# Fitting a nanobody to a halobacterial output domain

How does a binder grip a surface where charged and oily side chains sit side by side? The target here, a halobacterial output domain-containing protein from Haloarcula, presents arginines and glutamates close to a phenylalanine, a tyrosine and small hydrophobic residues. Covering the oily groups is usually favorable, but covering a charge costs it water, and a polar partner has to make up the loss.

The structures and binding effects described here may be plausible, but all are computed and none is measured.

Target: MNRKSTRTRSGERSVSATVVSAVADYKGVNEFALDRALYNVIDPDALDNLFKQSRGVVRFDYLDCIVAVNQDGVVTVSSEGDCG

Starting nanobody: QVQLVESGGGLVQAGDSLRLSCAASGRTFSDYDMGWFRQALGKEREFVAVISWNGRSTYYTDSVKGRFTISRDNAKNTVYLQMNSLKPEDTAVYYCARIGGYVSDIETILKYVDYWGQGTQVTVSS

Predicted complex (target, then binder):
């Protein structure tokens, strides 16, 4: 696996919204027509509030992609094989 | 407070085109998905089109696919609806809407609207 796509949360957008957009962009698909909503995979409110004052990375599978999010709202999407 | 102001409505004949505009106040426009809805006399307000915050994704109700195009200009805080090949059944008040949450399930999009415009009338005569 050699491909990664990185997007940082900006403005008033939530981490969860950034994740959905990043995965849709990585897969080249329409974010309004995704096969599975994020809340079916991970709690979006928990994700949005996870890194108050701590540093770390949370990594999870979404739509056959590997998603990593850190305390700065940096979202990395990479292949779980057939992602994309 | 966010204000959405629609313009560009009017009376046209079937087959004509119109371009609706929606000017949004504030500095956070580019953080939000935006949509167009419409309400015909005696009917409930219905979804027409949505565009993602960065403009890369759009979605349309089936009755307007291929005829209407939603677009946005984040530098001007404006969202547009280009309406081509207008039909009498497109007659309605058209509303601009700001979507206050992420939308991955279009059937529930109405529950995520946090601000509505005042509406602009579009009337299409045969």
């Amino acid at each position: 696996m050699n491909r990664k796509s990185t997007r940082t949360r900006s403005g008033e957008r939530s981490v969860s919204a950034t994740v959905v957009s990043a995965v849709a962009d990585y897969k080249g698909v329409n974010e309004f027509a995704l096969d599975r909503a994020l809340y079916n995979v991970i709690d979006p409110d928990a994700l949005d509030n996870l890194f108050k004052q701590s540093r770390g990375v949370v990594r999870f599978d979404y739509l056959d992609c590997i998603v990593a999010v850190n305390q700065d709202g940096v979202v990395t999407v990479s292949s779980e094989g057939d992602c994309g | 407070q966010v204000q959405l102001v629609e313009s560009g409505g009017g009376l046209v004949q079937a087959g004509d085109s119109l371009r609706l505009s929606c000017a949004a106040s504030g500095r956070t426009f580019s953080d939000y998905d935006m949509g167009w809805f419409r309400q015909a006399l005696g009917k409930e307000r219905e979804f027409v089109a949505v565009i993602s915050w960065n403009g890369r994704s759009t979605y349309y109700t089936d009755s307007v696919k291929g005829r209407f195009t939603i677009s946005r200009d984040n530098a001007k805080n404006t969202v547009y609806l280009q309406m081509n090949s207008l039909k009498p059944e497109d007659t309605a008040v058209y509303y601009c809407a700001r979507i206050g949450g992420y939308v991955s399930d279009i059937e529930t999009i109405l529950k995520y609207v946090d601000y509505w415009g005042q509406g602009t009338q579009v009337t299409v005569s045969s």

Numbering is sequential along each chain and follows no antibody scheme. At the start, the nanobody's CDR1 loop meets the target's Glu12 and Arg13. Its CDR2 gathers around the target's Asn30, Glu31 and Phe32, while its CDR3 reaches a patch that includes the target's Val20, Ala37, Leu38 and Pro44.

Every mutation is in the binder. Each candidate is built from and compared with the parent sequence, the best design up to that point.

## The CDR1 edge and position 104 of CDR3

The binder's Asp31 rests against the target's Arg13 and forms a backbone hydrogen bond with it, while Ile51 only grazes the target's Phe32. With Asp31→Tyr/Ile51→Thr, is binding tightened or loosened?

Prediction: Loosened, by the look of it. Tyr31 lies against the target's Glu12, and the Arg13 contacts at this position are gone. Thr51 remains marginal. Losing the hold on Arg13 may be the cost, though the two mutations cannot be judged separately.

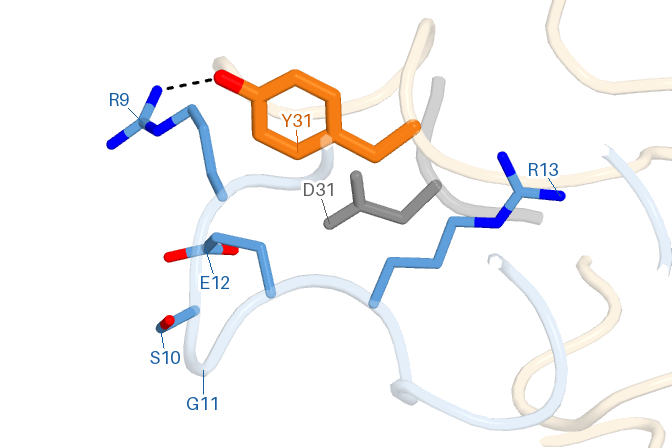
Asp31→Tyr beside the target's Glu12 and Arg13, with the old side chain gray, the new one orange and target residues blue. Only one of the repeated predictions is pictured each time, with dashes for its possible hydrogen bonds; a bond that most other predictions lack is treated as absent in the text.

In CDR3, Ser104 sits against the target's Ala37. Would the Ser104→Gly variant bind less well than the parent sequence?

Prediction: No, it would bind better. Gly104 hardly reaches Ala37, and the loop's contacts shift: the binder's Ile106 now meets the target's Phe32, Val103 leaves it, and Tyr102 leaves the target's Ala17. Glycine allows backbone angles that other residues resist, so it may let the loop settle more comfortably. This candidate becomes the parent sequence.

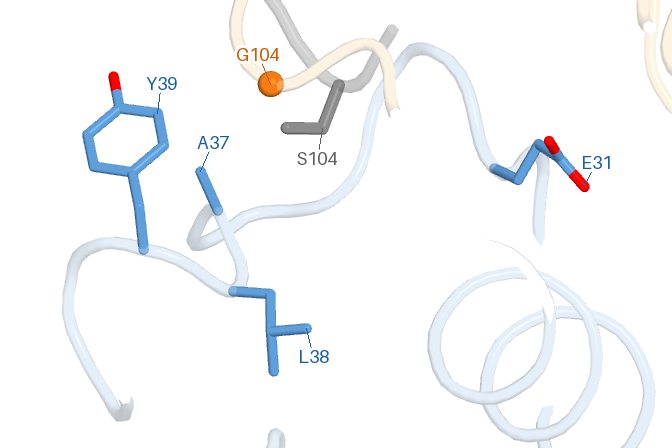
Ser104→Gly near the target's Ala37, Leu38 and Tyr39.

In this parent, Asp31 hydrogen-bonds to the target's Ser10 and, through its backbone, to Arg13. In the computational model, does Asp31→Arg tighten or loosen the complex?

Prediction: It loosens the complex. Arg31 merely brushes the target's Gly11 and Arg13. The binder's Asp33 also loses its salt bridge to Arg13, and Trp53 leaves the target's Arg7. A long, positive side chain probably makes a poor substitute for a short acid beside an arginine.

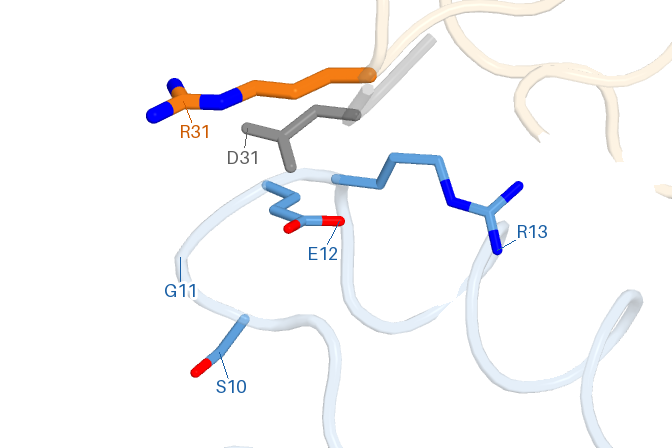
Asp31→Arg with the target's Ser10, Gly11, Glu12 and Arg13.

Next door, the binder's Tyr32 leans on the target's Glu12. Is binding better after Tyr32→Asn, or not?

Prediction: Not better; essentially unchanged. Asn32 gives up Glu12 and only skims the target's Arg13, suggesting that the ring contributes little in this setting. The parent keeps tyrosine.

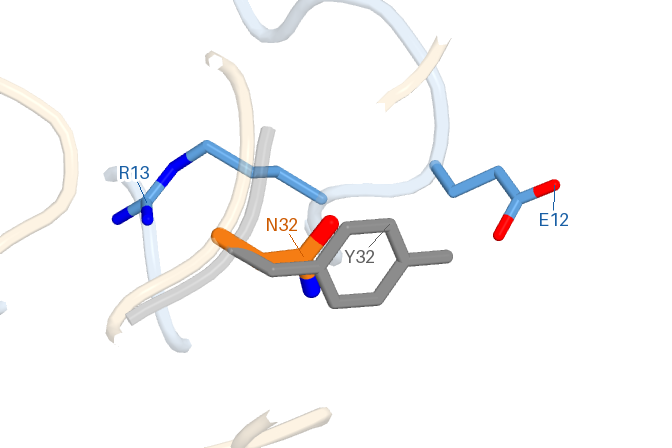
Tyr32→Asn beside the target's Glu12 and Arg13.

The binder's Asp31 still bonds to the target's Ser10 and Arg13, and Gly104 lies at the fringe of the target's Ala37. Could Asp31→Lys/Gly104→Ser weaken the interaction?

Prediction: Yes, it likely weakens it greatly. Lys31 keeps the backbone bond to Arg13 but only rests against Ser10, and Ser104 scarcely touches Ala37. Both mutations may contribute, since one puts a positive charge near Arg13 and the other undoes the helpful glycine.

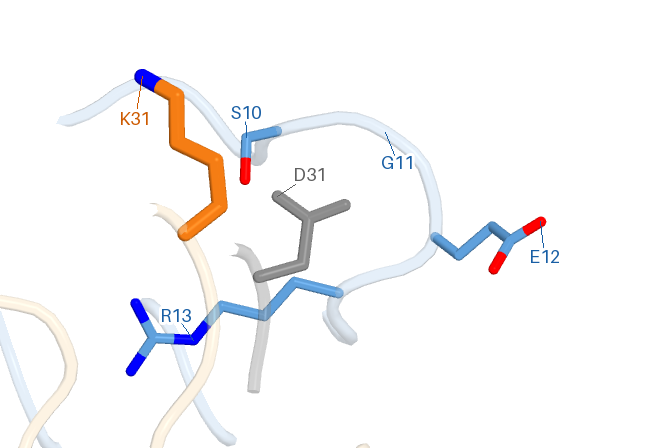
Asp31→Lys with the target's Ser10, Gly11, Glu12 and Arg13.

## CDR3 and the surface around the target's Phe32

Gly104 has no side chain to extend its faint contact with the target's Ala37. With Gly104→Arg, is binding tightened or loosened?

Prediction: Loosened, it appears. Yet Arg104 lies against the target's Tyr39 and Pro44 and forms a salt bridge with its Asp45. These contacts do not explain the decline; giving up glycine's backbone freedom may cost more than they repay.

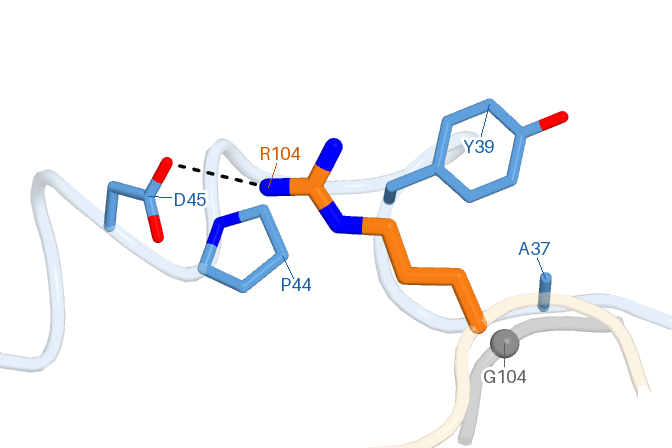
Gly104→Arg with the target's Ala37, Tyr39, Pro44 and Asp45.

The binder's Tyr102 rests on the target's Val20. Would the Tyr102→Trp variant bind less well than the parent sequence?

Prediction: No, about as well. The larger ring spans the target's Ala17, Val20, Glu31 and Phe32, and the residue hydrogen-bonds to the backbones of Ala17 and Glu31. Either aromatic seems to fit, and the added contacts bring no evident gain. Tyrosine stays.

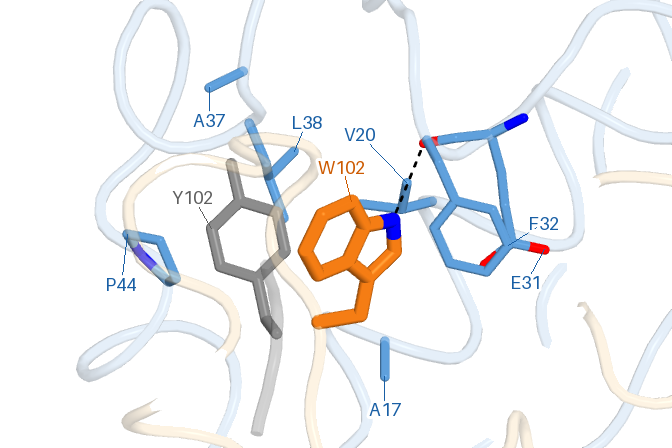
Tyr102→Trp among the target's Ala17, Val20, Glu31 and Phe32.

In CDR2, Ser52 nestles against the target's Glu31 and Phe32. In the model, does Ser52→Arg tighten or loosen the complex?

Prediction: It loosens the complex severely. No reliable bound arrangement emerges, so the new contacts are unknown. Arginine could in principle pair with glutamate, but it is probably too bulky for this spot.

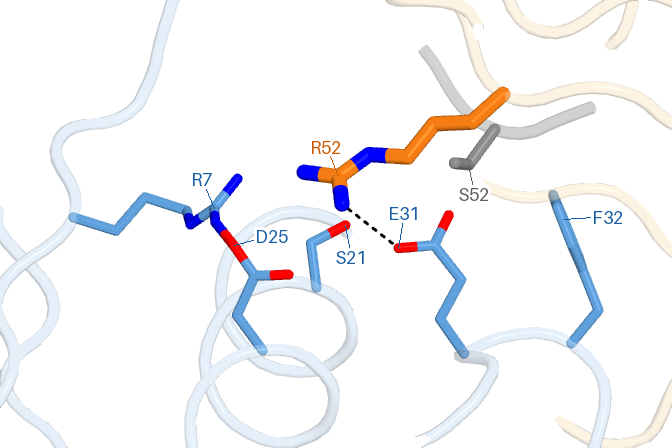
Ser52→Arg with nearby target residues, including Glu31 and Phe32.

Back in CDR3, Gly104 just grazes the target's Ala37. Is binding better after Gly104→Thr, or not?

Prediction: No, it is far worse. Thr104 presses against the target's Ala37 and Tyr39, and the binder's Tyr102 picks up the target's Ser16 and Ala17, as it does with Arg104. Threonine branches close to the backbone and may be especially awkward where the loop needs freedom.

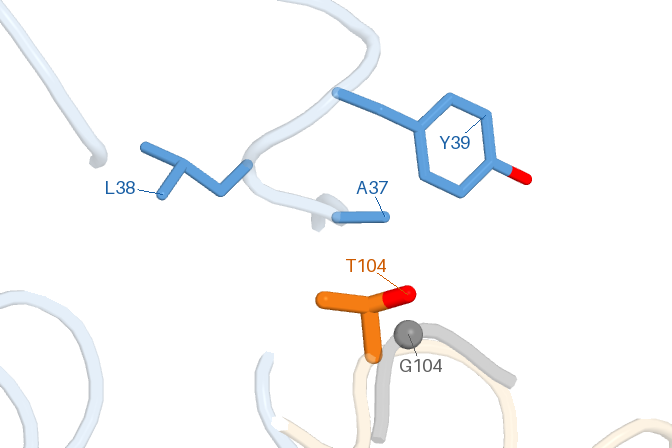
Gly104→Thr beside the target's Ala37, Leu38 and Tyr39.

## Charges near the target's Arg13 and Tyr39

The binder's Tyr32 lies against the target's Glu12, with Arg13 close by. Could Tyr32→Glu weaken the interaction?

Prediction: Unlikely; it should stay similar. Glu32 forms a salt bridge with Arg13 and a hydrogen bond to its backbone, and the binder's Arg98 pairs with Glu12. These gains may simply offset the lost ring contact and the cost of taking charges out of water. The parent is unchanged.

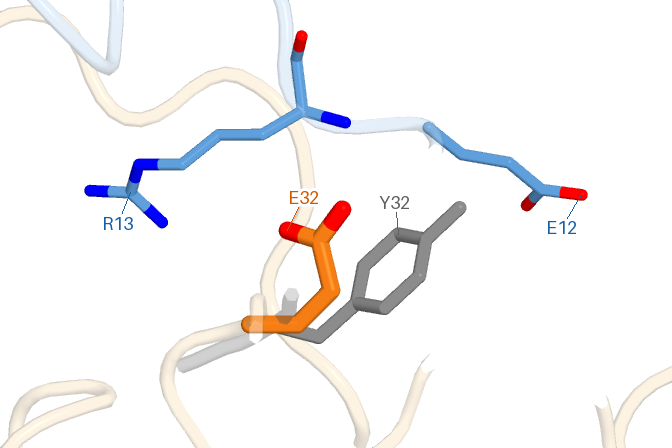
Tyr32→Glu beside the target's Glu12 and Arg13.

The binder's Asp33 forms a salt bridge with the target's Arg13 and touches its Phe32, but also sits near the like-charged Glu31. With Asp33→Glu, is binding tightened or loosened?

Prediction: Tightened, by the look of it. Glu33 keeps those contacts and now also packs against Glu31, despite the shared charge. The binder's Arg98 gains a salt bridge to the target's Glu12, though it does so in the Glu32 candidate too, without net benefit. The extra methylene probably lets the acid reach Arg13 more comfortably. Glu33 is carried forward.

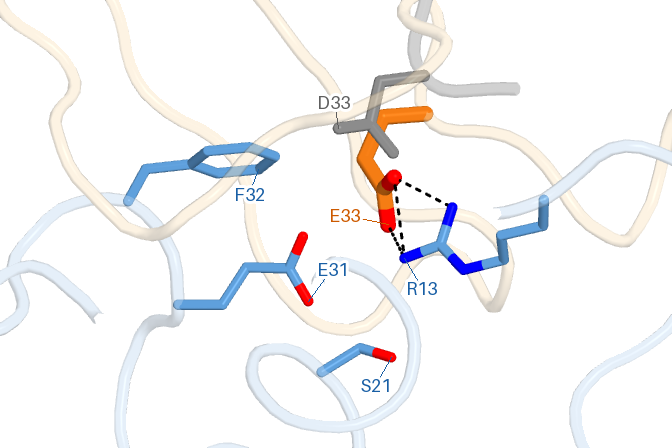
Asp33→Glu among the target's Arg13, Ser21, Glu31 and Phe32.

Gly104 now lies just within reach of the target's Val20, Leu34, Arg36 and Ala37. Would the Gly104→Glu variant bind less well than the parent sequence?

Prediction: Yes, much less well. Glu104 lies against the target's Tyr39, and the effects spread: the binder's Tyr32 loses the target's Arg13, and Glu33 no longer packs on the target's Glu31. Polar, positive and negative side chains all trail glycine here, which points to space or backbone shape more than to charge.

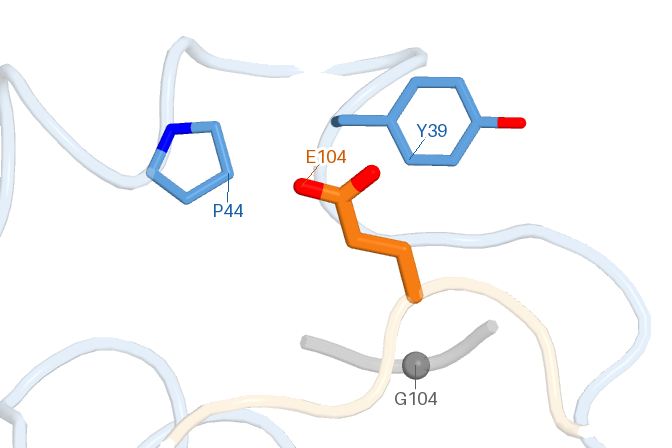
Gly104→Glu near the target's Tyr39 and Pro44, with the old binder laid onto the new pose.

## CDR2 and the flanking loops

The binder's Trp53 rests on the target's Arg7, and Thr58 hydrogen-bonds through its backbone to the target's Asn30. In the model, does Trp53→Phe/Thr58→Val tighten or loosen the complex?

Prediction: It tightens the complex. Phe53 lies against the target's Arg13, while Val58 keeps the backbone bond, which needs no particular side chain. CDR1 also shifts: Thr28 gains a hydrogen bond to the target's Glu12, while Asp31 loses its bond to the target's Ser10. The smaller ring may fit better along Arg13, but neither mutation is tested alone. Both enter the parent sequence.

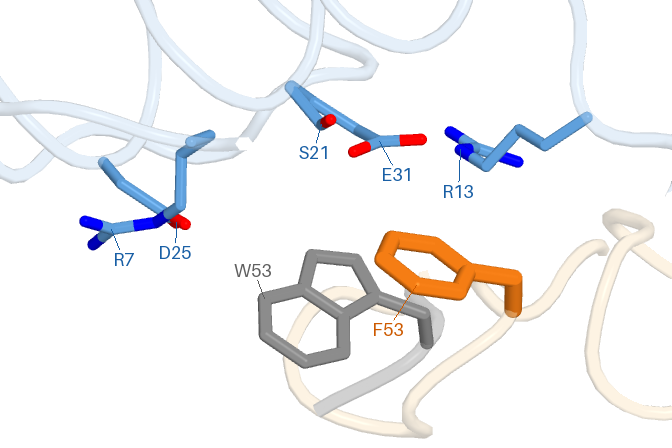
Trp53→Phe with the target's Arg7, Arg13, Ser21, Asp25 and Glu31.

Phe53 now sits on the target's Arg13. The binder's Val103 touches the target's Tyr39 and Pro44 and shares a backbone hydrogen bond with its Leu38. Is binding better after Phe53→Trp/Val103→Ile, or not?

Prediction: No, it is worse. Trp53 returns to the target's Arg7 and hydrogen-bonds to its Asp25, while the binder's Thr28 loses the target's Glu12. Ile103 keeps valine's contacts and adds the target's Ser16. The reversal in CDR1 fits a preference for phenylalanine at 53, although isoleucine may share the blame.

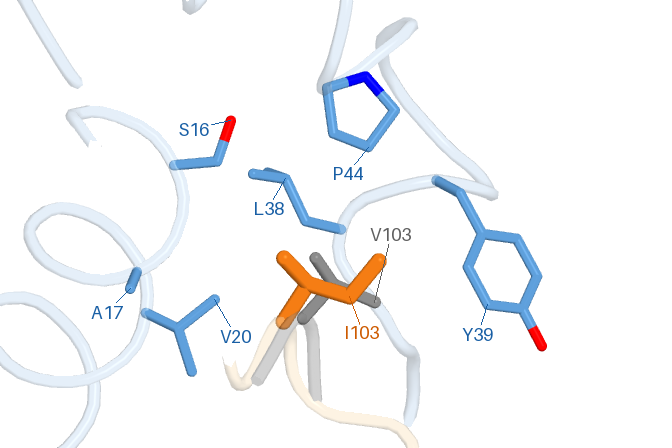
Val103→Ile among the target's Ser16, Leu38, Tyr39 and Pro44.

The binder's Ser52 touches the target's Glu31 and Phe32, whereas Glu107 has no lasting contact with the target. Could Ser52→Asn/Glu107→Arg weaken the interaction?

Prediction: Unlikely; it should stay similar. Asn52 keeps serine's contacts and adds a hydrogen bond to Glu31, while Arg107 also finds no steady partner. Position 52 appears to have room for a modest polar side chain, though opposing effects could be cancelling. Neither mutation is kept.

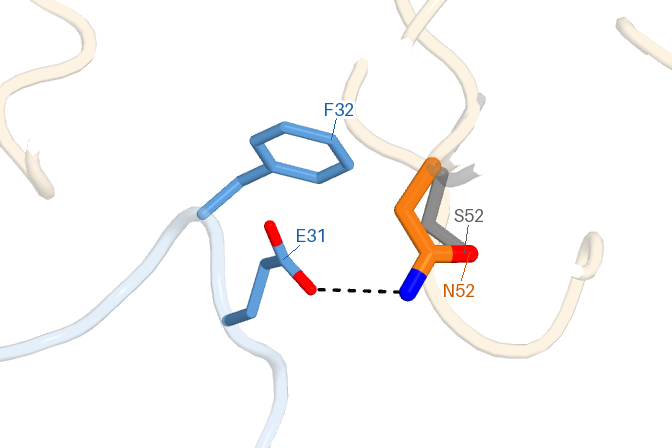
Ser52→Asn beside the target's Glu31 and Phe32.

In the present parent, Tyr32 both touches and hydrogen-bonds to the target's Glu12. With Tyr32→Glu in this background, is binding tightened or loosened?

Prediction: Loosened, it seems. Glu32 again pairs with the target's Arg13, but tyrosine's bond to Glu12 disappears, as does that of the binder's Thr28. The same mutation is neutral in the earlier parent, so its cost probably depends on the network that has since formed around Glu12.

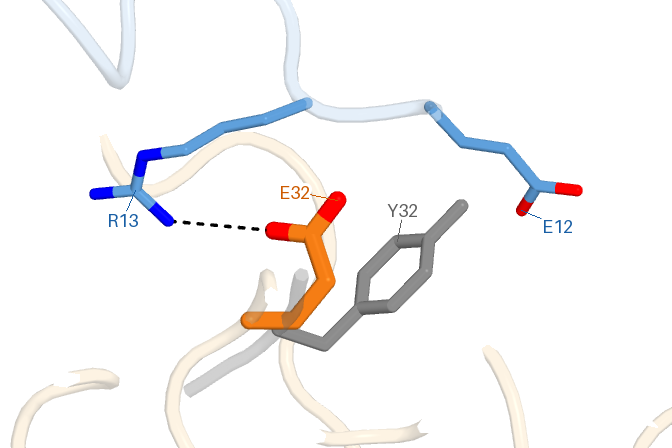
Tyr32→Glu in the updated parent, beside the target's Glu12 and Arg13.

## The whole interface

The best design carries Asp33→Glu/Trp53→Phe/Thr58→Val/Ser104→Gly. It is predicted to bind far better than the starting nanobody, and its interface is modelled with confidence.

Final nanobody: QVQLVESGGGLVQAGDSLRLSCAASGRTFSDYEMGWFRQALGKEREFVAVISFNGRSVYYTDSVKGRFTISRDNAKNTVYLQMNSLKPEDTAVYYCARIGGYVGDIETILKYVDYWGQGTQVTVSS

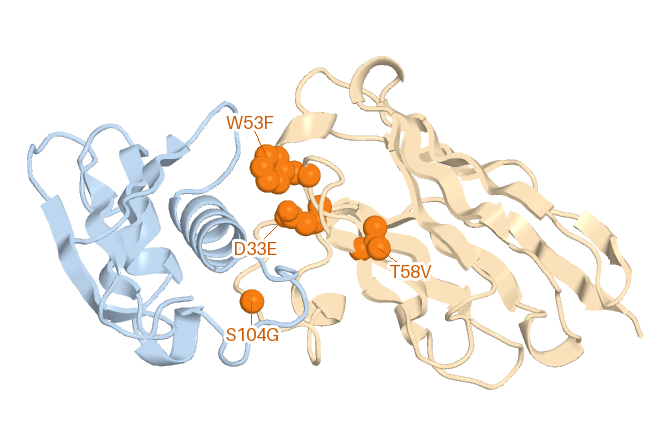
The final complex, with the target pale blue, the binder pale orange and side chains that differ from the start shown as orange spheres.

Around the target's Glu12 and Arg13, the predictions favor a binder that serves both charges. Thr28 and Tyr32 hydrogen-bond to Glu12, Glu33 pairs with Arg13, and Phe53, favored together with Val58, lies along that arginine. Aspartate is preferred at 31, where positive charge is best avoided.

The target's Phe32 is enclosed by the binder's Glu33, Val50, Ser52, Ser57, Tyr59, Tyr102 and Ile106. Here the predictions favor a compact polar residue at 52, with arginine to be avoided, and accept either tyrosine or tryptophan at 102. Nearby, the binder's Arg56 pairs with the target's Asp25, though that position is untested.

In CDR3, Val103 and Asp105 engage the target's Tyr39, and the clearest predicted preference is for glycine between them. Every side chain tried at 104 fares worse, even one that adds a salt bridge, so the predictions favor leaving this loop its freedom over filling it with extra contacts.